# Design review of a nanobody against an Armatimonadota STAS domain

The starting design is a 125-residue nanobody that sets its CDR2 and CDR3 loops against a mostly helical patch of a STAS domain-containing protein from Armatimonadota. All structures and binding effects here are model predictions, and experiments might show otherwise.

Target sequence: MYLLSLHEDRSLIEASLGGRVTADEVSVLLDEIDEIVDQFESQGFSLLIDHSLAKTMDQHARAQLADLKDACLSRGAMKIVTVVASDEEVARNVNERFHWAMEGREQYVLDSSRIEWPATKVARTSLAA

Starting design: QVQLVESGGGSVQAGGSLRLSCAASGRTLSSLIVAWFRQAPGKERENVAVIGPGSDKTYYAESVKGRFTISRDNAKNTVYLQMNSLKPEDTAVYYCAAGTLSSAGGLAPSYFDYWGQGTQVTVSS

The two are predicted to dock like this:
């Protein structure tokens, strides 16, 4: 199961996943996030993915989450923070997403309470008409 | 804890090469992320290159891509920075730094727990 929340003050999309996480669930989540991102396209946003309480997550579900992260990064995500259950999982994800982690575009943590979110860029459309 | 000692710095003419070494004692580097940073006079310390544990994944600052190569020799507990095609703007004190995958969240110095004392690199035109 998952829950989506939008925090407009920080342009932050929060997704929490729990229980048995399936590829079908992540596919539905991706579609919902994609629609939210369409509404933000003229300004930056951040994404928080918390699956620290997920009981199981299969390989296909993990691949779908990686696709979600790639899509968000290509569409203007300033920062993606993923909350995981253990230091071993942090290390595995940082290794798998090394370039993004080193650039500071992706971060993997055990607890999101101390995350400093980027300031929202003002989308600029200047029409001289 | 870990003690890091840099060596291999010196003076070289533009277009030349140097190899920096970062040797560790107290703990193996094979389980750590190791990075090179540099600081030119009057500038902030900046990341140059990073090498990950286990899989030898690497990251390079755009200003050094294609000229510098980070590598490790786990048998010698040492990380290297091979610097080719050196330019005057590469002149800086070079620092070795280390952290864990679980603590490293980016390129900022604050993500690295252990630091060497630095080695001077000077590139003359």
């Amino acid at each position: 199961m998952y829950l989506l929340s939008l925090h407009e003050d920080r342009s932050l999309i929060e997704a929490s996943l729990g229980g048995r996480v399936t590829a079908d669930e992540v596919s539905v989540l991706l579609d919902e996030i994609d629609e939210i991102v369409d509404q933000f396209e003229s300004q930056g946003f951040s994404l928080l993915i918390d699956h620290s309480l997920a009981k199981t997550m299969d390989q296909h579900a993990r691949a779908q989450l990686a696709d979600l992260k790639d899509a968000c990064l290509s569409r203007g995500a300033m920062k993606i923070v993923t909350v995981v259950a253990s230091d071993e999982e942090v290390a595995r994800n940082v290794n798998e997403r090394f370039h993004w982690a080193m650039e500071g575009r992706e971060q993997y943590v055990l607890d999101s309470s101390r995350i400093e979110w980027p300031a929202t860029k003002v989308a600029r459309t200047s029409l001289a008409a | 804890q870990v003690q890091l000692v840099e060596s291999g710095g010196g003076s070289v003419q533009a277009g030349g090469s140097l190899r920096l070494s970062c040797a560790a004692s107290g703990r193996t580097l094979s389980s750590l992320i190791v990075a090179w940073f540099r600081q030119a006079p009057g500038k902030e310390r900046e990341n140059v290159a990073v090498i990950g544990p286990g899989s030898d994944k690497t990251y390079y600052a755009e200003s050094v891509k294609g000229r510098f190569t980070i590598s490790r020799d786990n048998a010698k507990n040492t990380v290297y920075l091979q610097m080719n095609s050196l330019k005057p703007e590469d002149t800086a004190v070079y620092y070795c730094a280390a952290g864990t995958l679980s603590s490293a969240g980016g390129l900022a110095p604050s993500y690295f727990d252990y630091w060497g004392q630095g080695t001077q690199v000077t590139v003359s035109s």

Numbering is sequential along each chain, with no antibody scheme, and residues belong to the binder unless marked as the target's.

In CDR2, Val50 and Lys57 lie against target Phe98, Val50 also meets target Met102, and Tyr59 spans target His99, Met102 and Glu103. In CDR3, Leu101 rests on target Ala91, Val94 and Asn95, and Ser102 on target Asp87 and Val90. Leu107 presses against target Met102 and shares a backbone hydrogen bond with it.

## Trial 1: Gly52Ser + Lys57Leu

Checked in silico, Gly52Ser + Lys57Leu looks like a downgrade. Gly52 originally grazes target Phe98 while Lys57 lies against it, but the variant has no reliable pose to compare. Serine may crowd the ring, or branched leucine may fit less well than flexible lysine. The starting design remains the current lead.

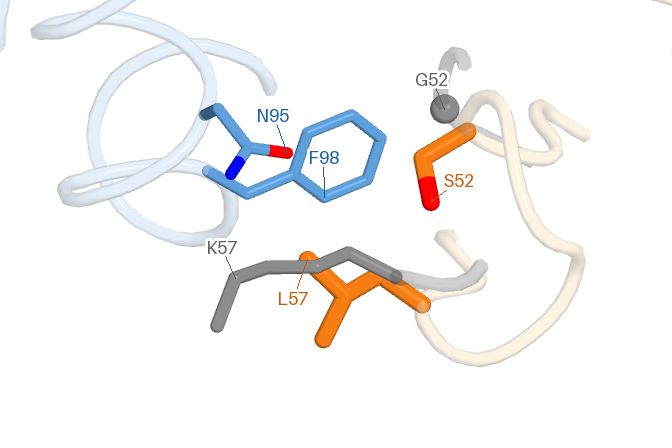
Gly52Ser + Lys57Leu, with old side chains in gray, new ones in orange, and target Asn95 and Phe98 in blue. These views use one predicted model apiece and draw its polar contacts as dashes; only those that persist from model to model count as bonds in the text.

## Trial 2: Leu107Ile + Asp113Gln

Bearing Leu107Ile + Asp113Gln, the binder is predicted to bind more strongly. Ile107 stays against target Met102 without the backbone hydrogen bond, and Ile33 in CDR1 now reaches target Phe98 and Met102. Position 113 makes no lasting target contact as either residue. Fuller cover of these hydrophobic target side chains may explain the gain, though removing a negative charge could also matter. Both edits enter the current lead.

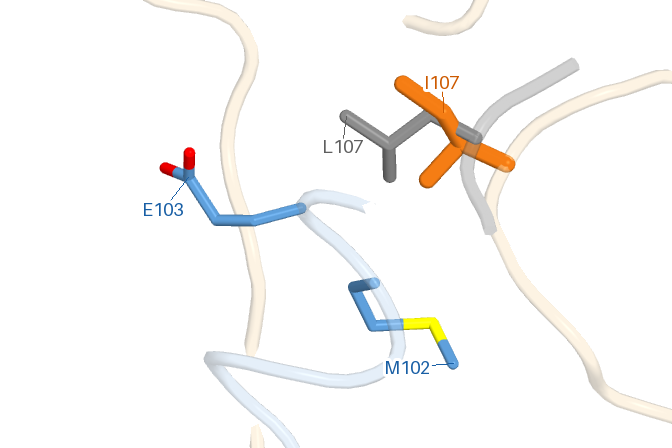
Leu107Ile beside target Met102 and Glu103.

## Trial 3: Leu101Ser + Ala104Arg

For Leu101Ser + Ala104Arg, the prediction flags a large affinity loss. Ser101 meets only target Val90, where leucine covers target Ala91, Val94 and Asn95. Arg104 trades alanine's glancing contact with target Val94 and Met102 for a backbone hydrogen bond to target Gln107. Gly106 gains a backbone bond with target Ala101, but Ile33 leaves target Phe98 and Met102. The new bonds apparently cannot repay the lost hydrophobic contact, and neither edit is kept.

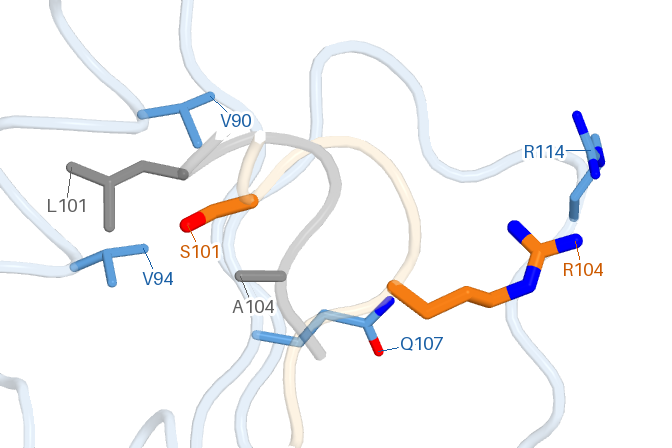
Leu101Ser + Ala104Arg near target Val90, Val94, Gln107 and Arg114, with the old binder laid onto the new pose.

## Trial 4: Gly52Val + Ser102Arg

In silico, Gly52Val + Ser102Arg looks like a major downgrade. In the current lead, Gly52 skims target Phe98 and Ser102 rests on target Asp87. Arginine could in principle pair with that aspartate, but the variant cannot be placed with confidence. A second setback involving Gly52 suggests little room there, although neither trial isolates it. The current lead stands.

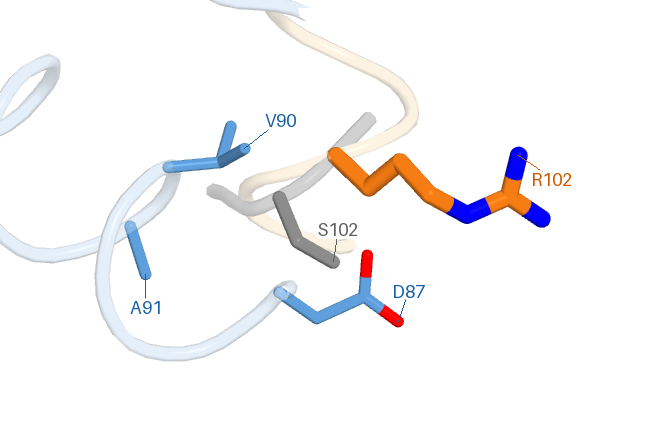
Ser102Arg near target Asp87, Val90 and Ala91, with the variant laid onto the earlier design's pose.

## Trial 5: Leu101Ile + Gly106Ile

With Leu101Ile + Gly106Ile, the binder is expected to bind far less strongly. Beforehand, Leu101 covers target Ala91, Val94 and Asn95, and Gly106 brushes target Ala101 and Met102. Afterward, no dependable pose emerges. Isoleucine keeps position 101 hydrophobic, so its different branching or the new bulk at 106 may be responsible. Both edits are dropped.

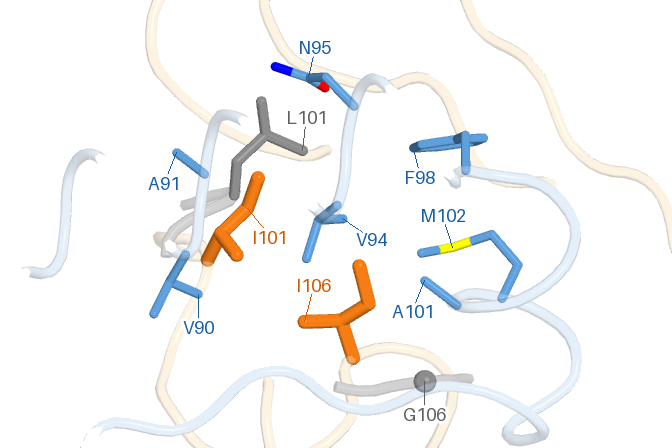
Leu101Ile + Gly106Ile among target Val90, Ala91, Val94, Asn95, Phe98, Ala101 and Met102.

## Trial 6: Ser103Gly

The computed flag on Ser103Gly is an affinity loss. Ser103 has no stable target contact, whereas the glycine backbone hydrogen-bonds to target Gln107 and Tyr108 on a strand. Tyr59 shifts from target His99 to target Phe98, Ile33 loses target Phe98, and Leu101 loses target Asn95. Glycine's flexibility seems to let the loop reach the strand at some cost along the helix. The current lead keeps serine.

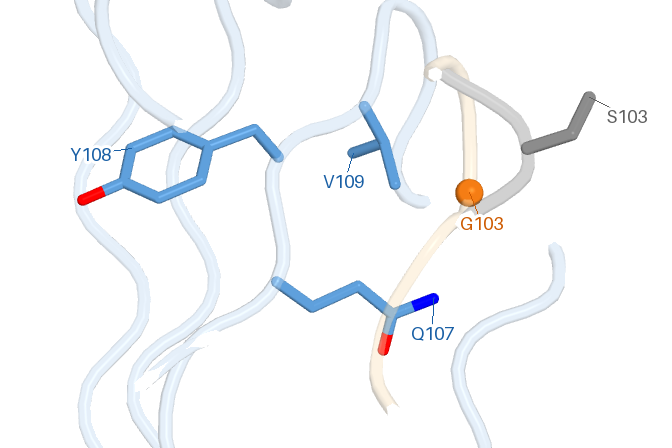
Ser103Gly beside target Gln107, Tyr108 and Val109, with the old binder laid onto the new pose.

## Trial 7: Gly106Gln + Tyr111His

Checked computationally, Gly106Gln + Tyr111His looks like a steep downgrade. Position 106 goes from grazing target Ala101 and Met102 to grazing target Ala101 and Gln107, and His111 loses tyrosine's faint touch on target Gln107. Such small contact changes do not explain so large a drop, though the loop may need glycine at 106 for its shape. Neither edit carries forward.

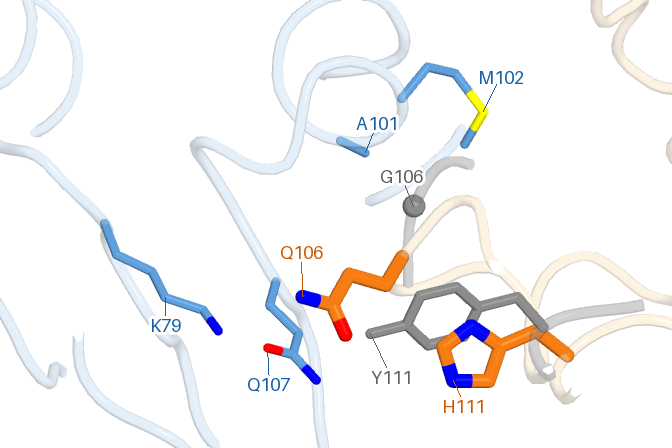
Gly106Gln + Tyr111His with target Lys79, Ala101, Met102 and Gln107.

## Trial 8: Ala104Phe

Bearing Ala104Phe, the binder is modelled as binding more strongly. Alanine hardly reaches target Val94 and Met102, while the phenyl ring settles against that methionine, a commonly favorable pairing that plausibly drives the gain. Tyr59 adds contact with target Phe98 and a hydrogen bond to target Glu103, and Ile107 forms a backbone bond with target Met102. In exchange, Ile33 and Val50 lose target Phe98, and Leu101 loses target Asn95. Phe104 joins the current lead.

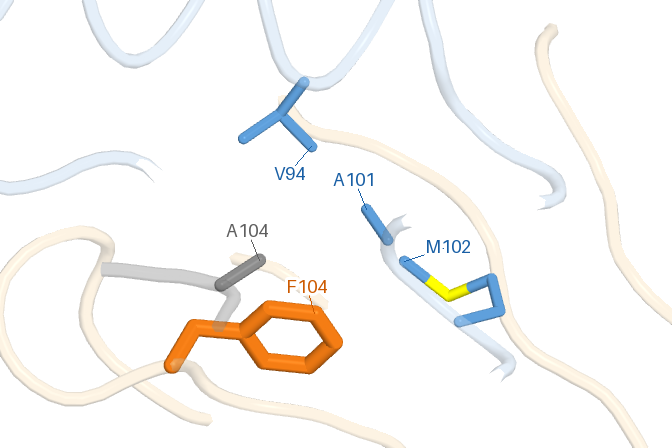
Ala104Phe beside target Val94, Ala101 and Met102.

## Trial 9: Phe104Leu + Gly106Val

For Phe104Leu + Gly106Val, the model flags a large affinity loss. The edits replace the ring lying on target Met102 and the glycine skirting target Ala101, Met102 and Gly104, and the resulting pose is too uncertain to read. Three different replacements of Gly106 now coincide with large losses, suggesting a tight spot, although each has a companion edit. The current lead is unchanged.

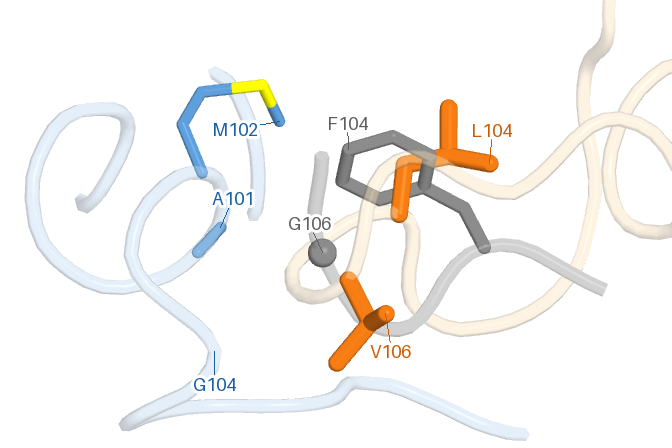
Phe104Leu + Gly106Val near target Ala101, Met102 and Gly104.

## Trial 10: Thr28Pro + Ile33Val

Assessed in silico, Thr28Pro + Ile33Val looks like a severe downgrade. Position 28 holds no steady contact before or after. The shorter Val33 gives up a light touch on target Met102, and Ile107 loses its backbone bond to the same residue. Proline may distort CDR1, or Ile33 may help support CDR3, but the contacts do not settle which. Both edits are discarded.

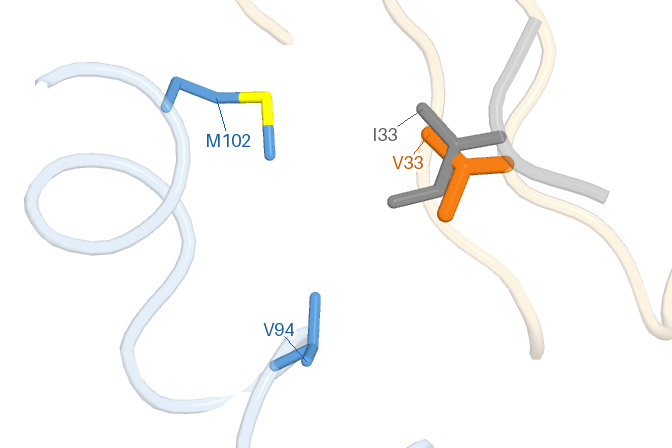
Ile33Val with target Val94 and Met102.

## Trial 11: Leu101Val + Ser103Gly

Carrying Leu101Val + Ser103Gly, the binder is predicted to bind more strongly. Val101 sits on target Val90 and Val94, where leucine meets target Ala91. Gly103 again replaces an unengaged serine and hydrogen-bonds to target Gln107 and Tyr108. Val50 regains target Phe98, and Pro53 closes onto target Ala91 and Asn95.

Ser103Gly alone is unfavorable in trial 6, so context seems to matter. The smaller valine may let the binder reach helix and strand together, and Phe104, now present, could also help. This variant becomes the current lead.

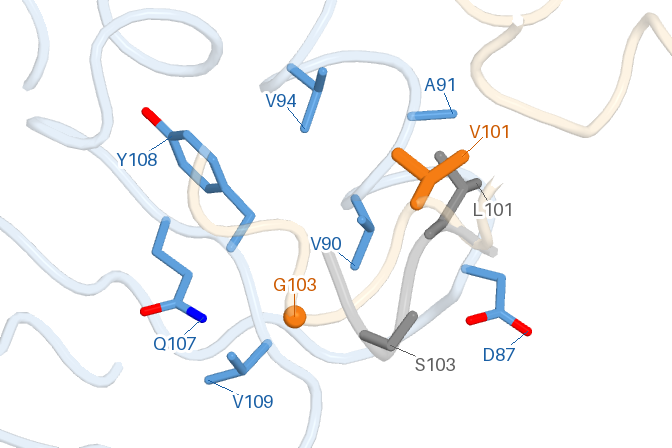
Leu101Val + Ser103Gly with target Asp87, Val90, Ala91, Val94, Gln107, Tyr108 and Val109.

## Trial 12: Lys57Phe + Gly103Thr

The flag on Lys57Phe + Gly103Thr is a large predicted affinity loss. Lys57 lies along target Asn95 and Phe98 in the current lead, and Gly103 bonds to target Gln107 and Tyr108. The variant finds no convincing pose. Threonine may resist the backbone shape needed at the strand, or the rigid ring at 57 may crowd the helix. Neither edit is retained.

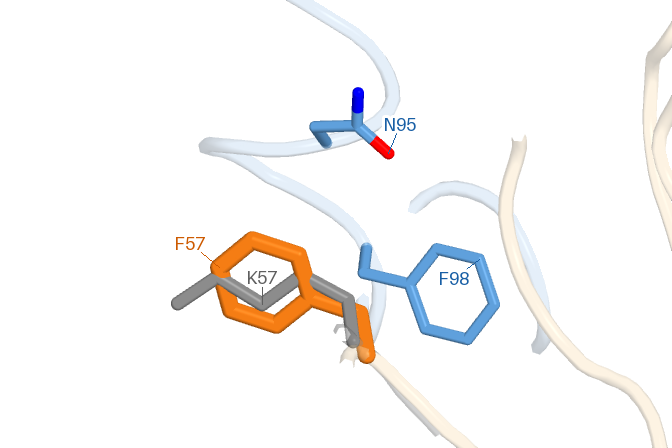
Lys57Phe beside target Asn95 and Phe98.

## Trial 13: Val101Leu + Phe104Leu

Checked in silico, Val101Leu + Phe104Leu looks like a downgrade. Leu101 keeps target Val94 but swaps target Val90 for target Ala91, which Pro53 loses. Leu104 still meets target Met102, Ile33 regains target Phe98 and Met102, and Gly106 bonds to the backbone of target Ala101. Leucine at 101 may displace Pro53, or at 104 it may be a poorer partner for methionine than the ring. The current lead holds.

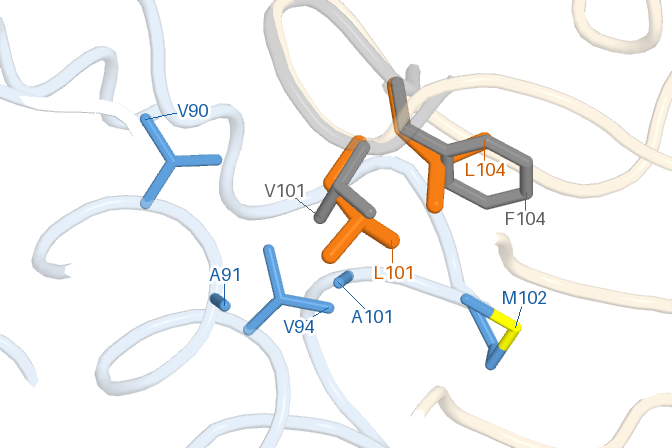
Val101Leu + Phe104Leu among target Val90, Ala91, Val94, Ala101 and Met102.

## Trial 14: Phe104Glu + Ile107Val

With Phe104Glu + Ile107Val, the binder is expected to bind less strongly. Glu104 leaves target Met102 and makes a backbone hydrogen bond to target Gln107, while Val107 stays on the methionine. Ile33 picks up target Phe98 and Met102, and Tyr59 target His99, but Pro53 loses its hold on target Ala91 and Asn95. A carboxylate probably suits this hydrophobic spot poorly, though the smaller residue at 107 may share the blame. Both edits are left behind.

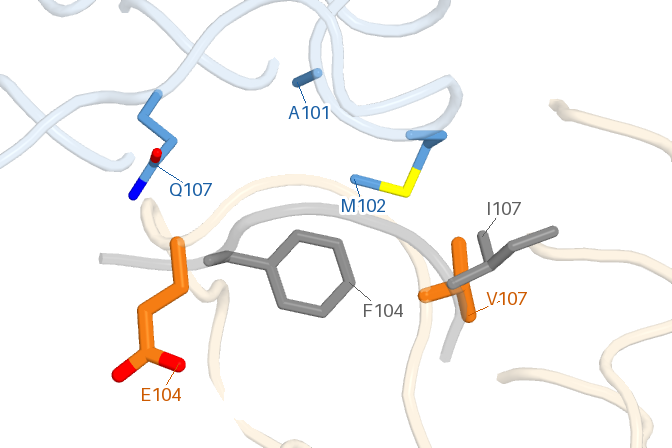
Phe104Glu + Ile107Val near target Ala101, Met102 and Gln107.

## Trial 15: Pro53Gly + Lys57Ser

For Pro53Gly + Lys57Ser, the prediction flags an affinity loss. Gly53 preserves the backbone hydrogen bond to target Asn95 but lacks proline's close fit against target Ala91 and Asn95. Ser57 still meets target Phe98 and replaces lysine's contact with target Asn95 by a hydrogen bond to its backbone. The smaller residues likely bury less surface, and glycine may loosen CDR2. The current lead stays.

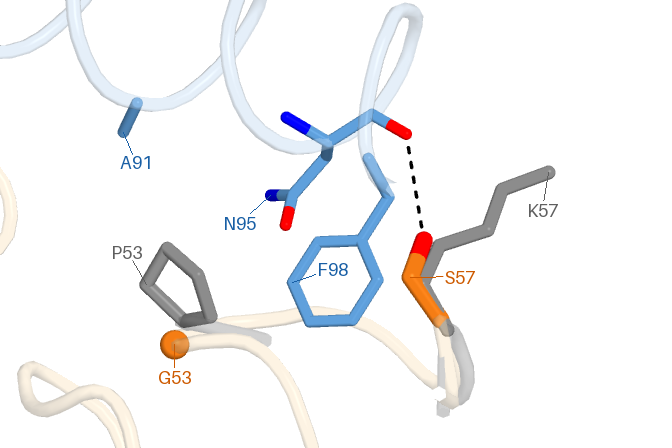
Pro53Gly + Lys57Ser beside target Ala91, Asn95 and Phe98.

## The resulting design and what the target favors

The best design comes from trial 11 and carries Leu101Val + Ser103Gly + Ala104Phe + Leu107Ile + Asp113Gln. It is predicted to be far better than the start, with a confidently modelled interface.

Final sequence: QVQLVESGGGSVQAGGSLRLSCAASGRTLSSLIVAWFRQAPGKERENVAVIGPGSDKTYYAESVKGRFTISRDNAKNTVYLQMNSLKPEDTAVYYCAAGTVSGFGGIAPSYFQYWGQGTQVTVSS

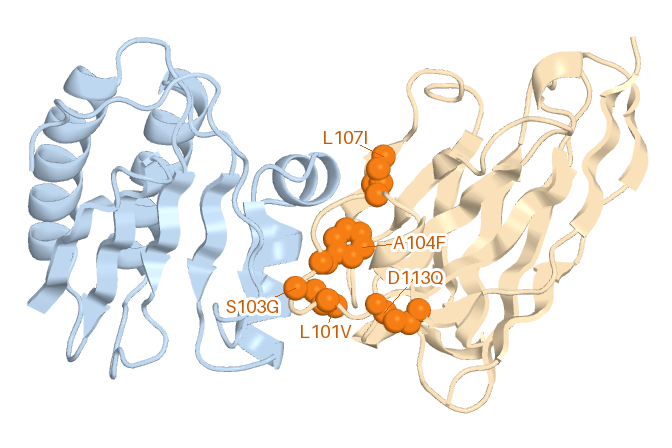
The whole final complex, with the target in pale blue, the binder in pale orange, and side chains that differ from the start as orange spheres.

The predictions favor hydrophobic cover of target Phe98 and Met102, supplied by aliphatic Val50 and Ile107 and aromatic Tyr59 and Phe104, with Tyr59 also hydrogen-bonding to target Glu103. Along the helix, they favor Pro53 on target Ala91 and Asn95 and the long, flexible Lys57 over target Asn95 and Phe98. Ser55 adds a hydrogen bond to target Asn95, and Ser102 rests on target Val90. Compact Val101 on target Val90 and Val94 is favored together with Gly103, whose backbone bonds to target Gln107 and Tyr108.

The predictions weigh against side chains at Gly52 and Gly106, polar residues at 101 or 104, replacing Lys57, and the tested CDR1 changes, although all these cautions rest on paired edits. They favor added hydrogen bonds where the close hydrophobic fit along the target helix is also preserved.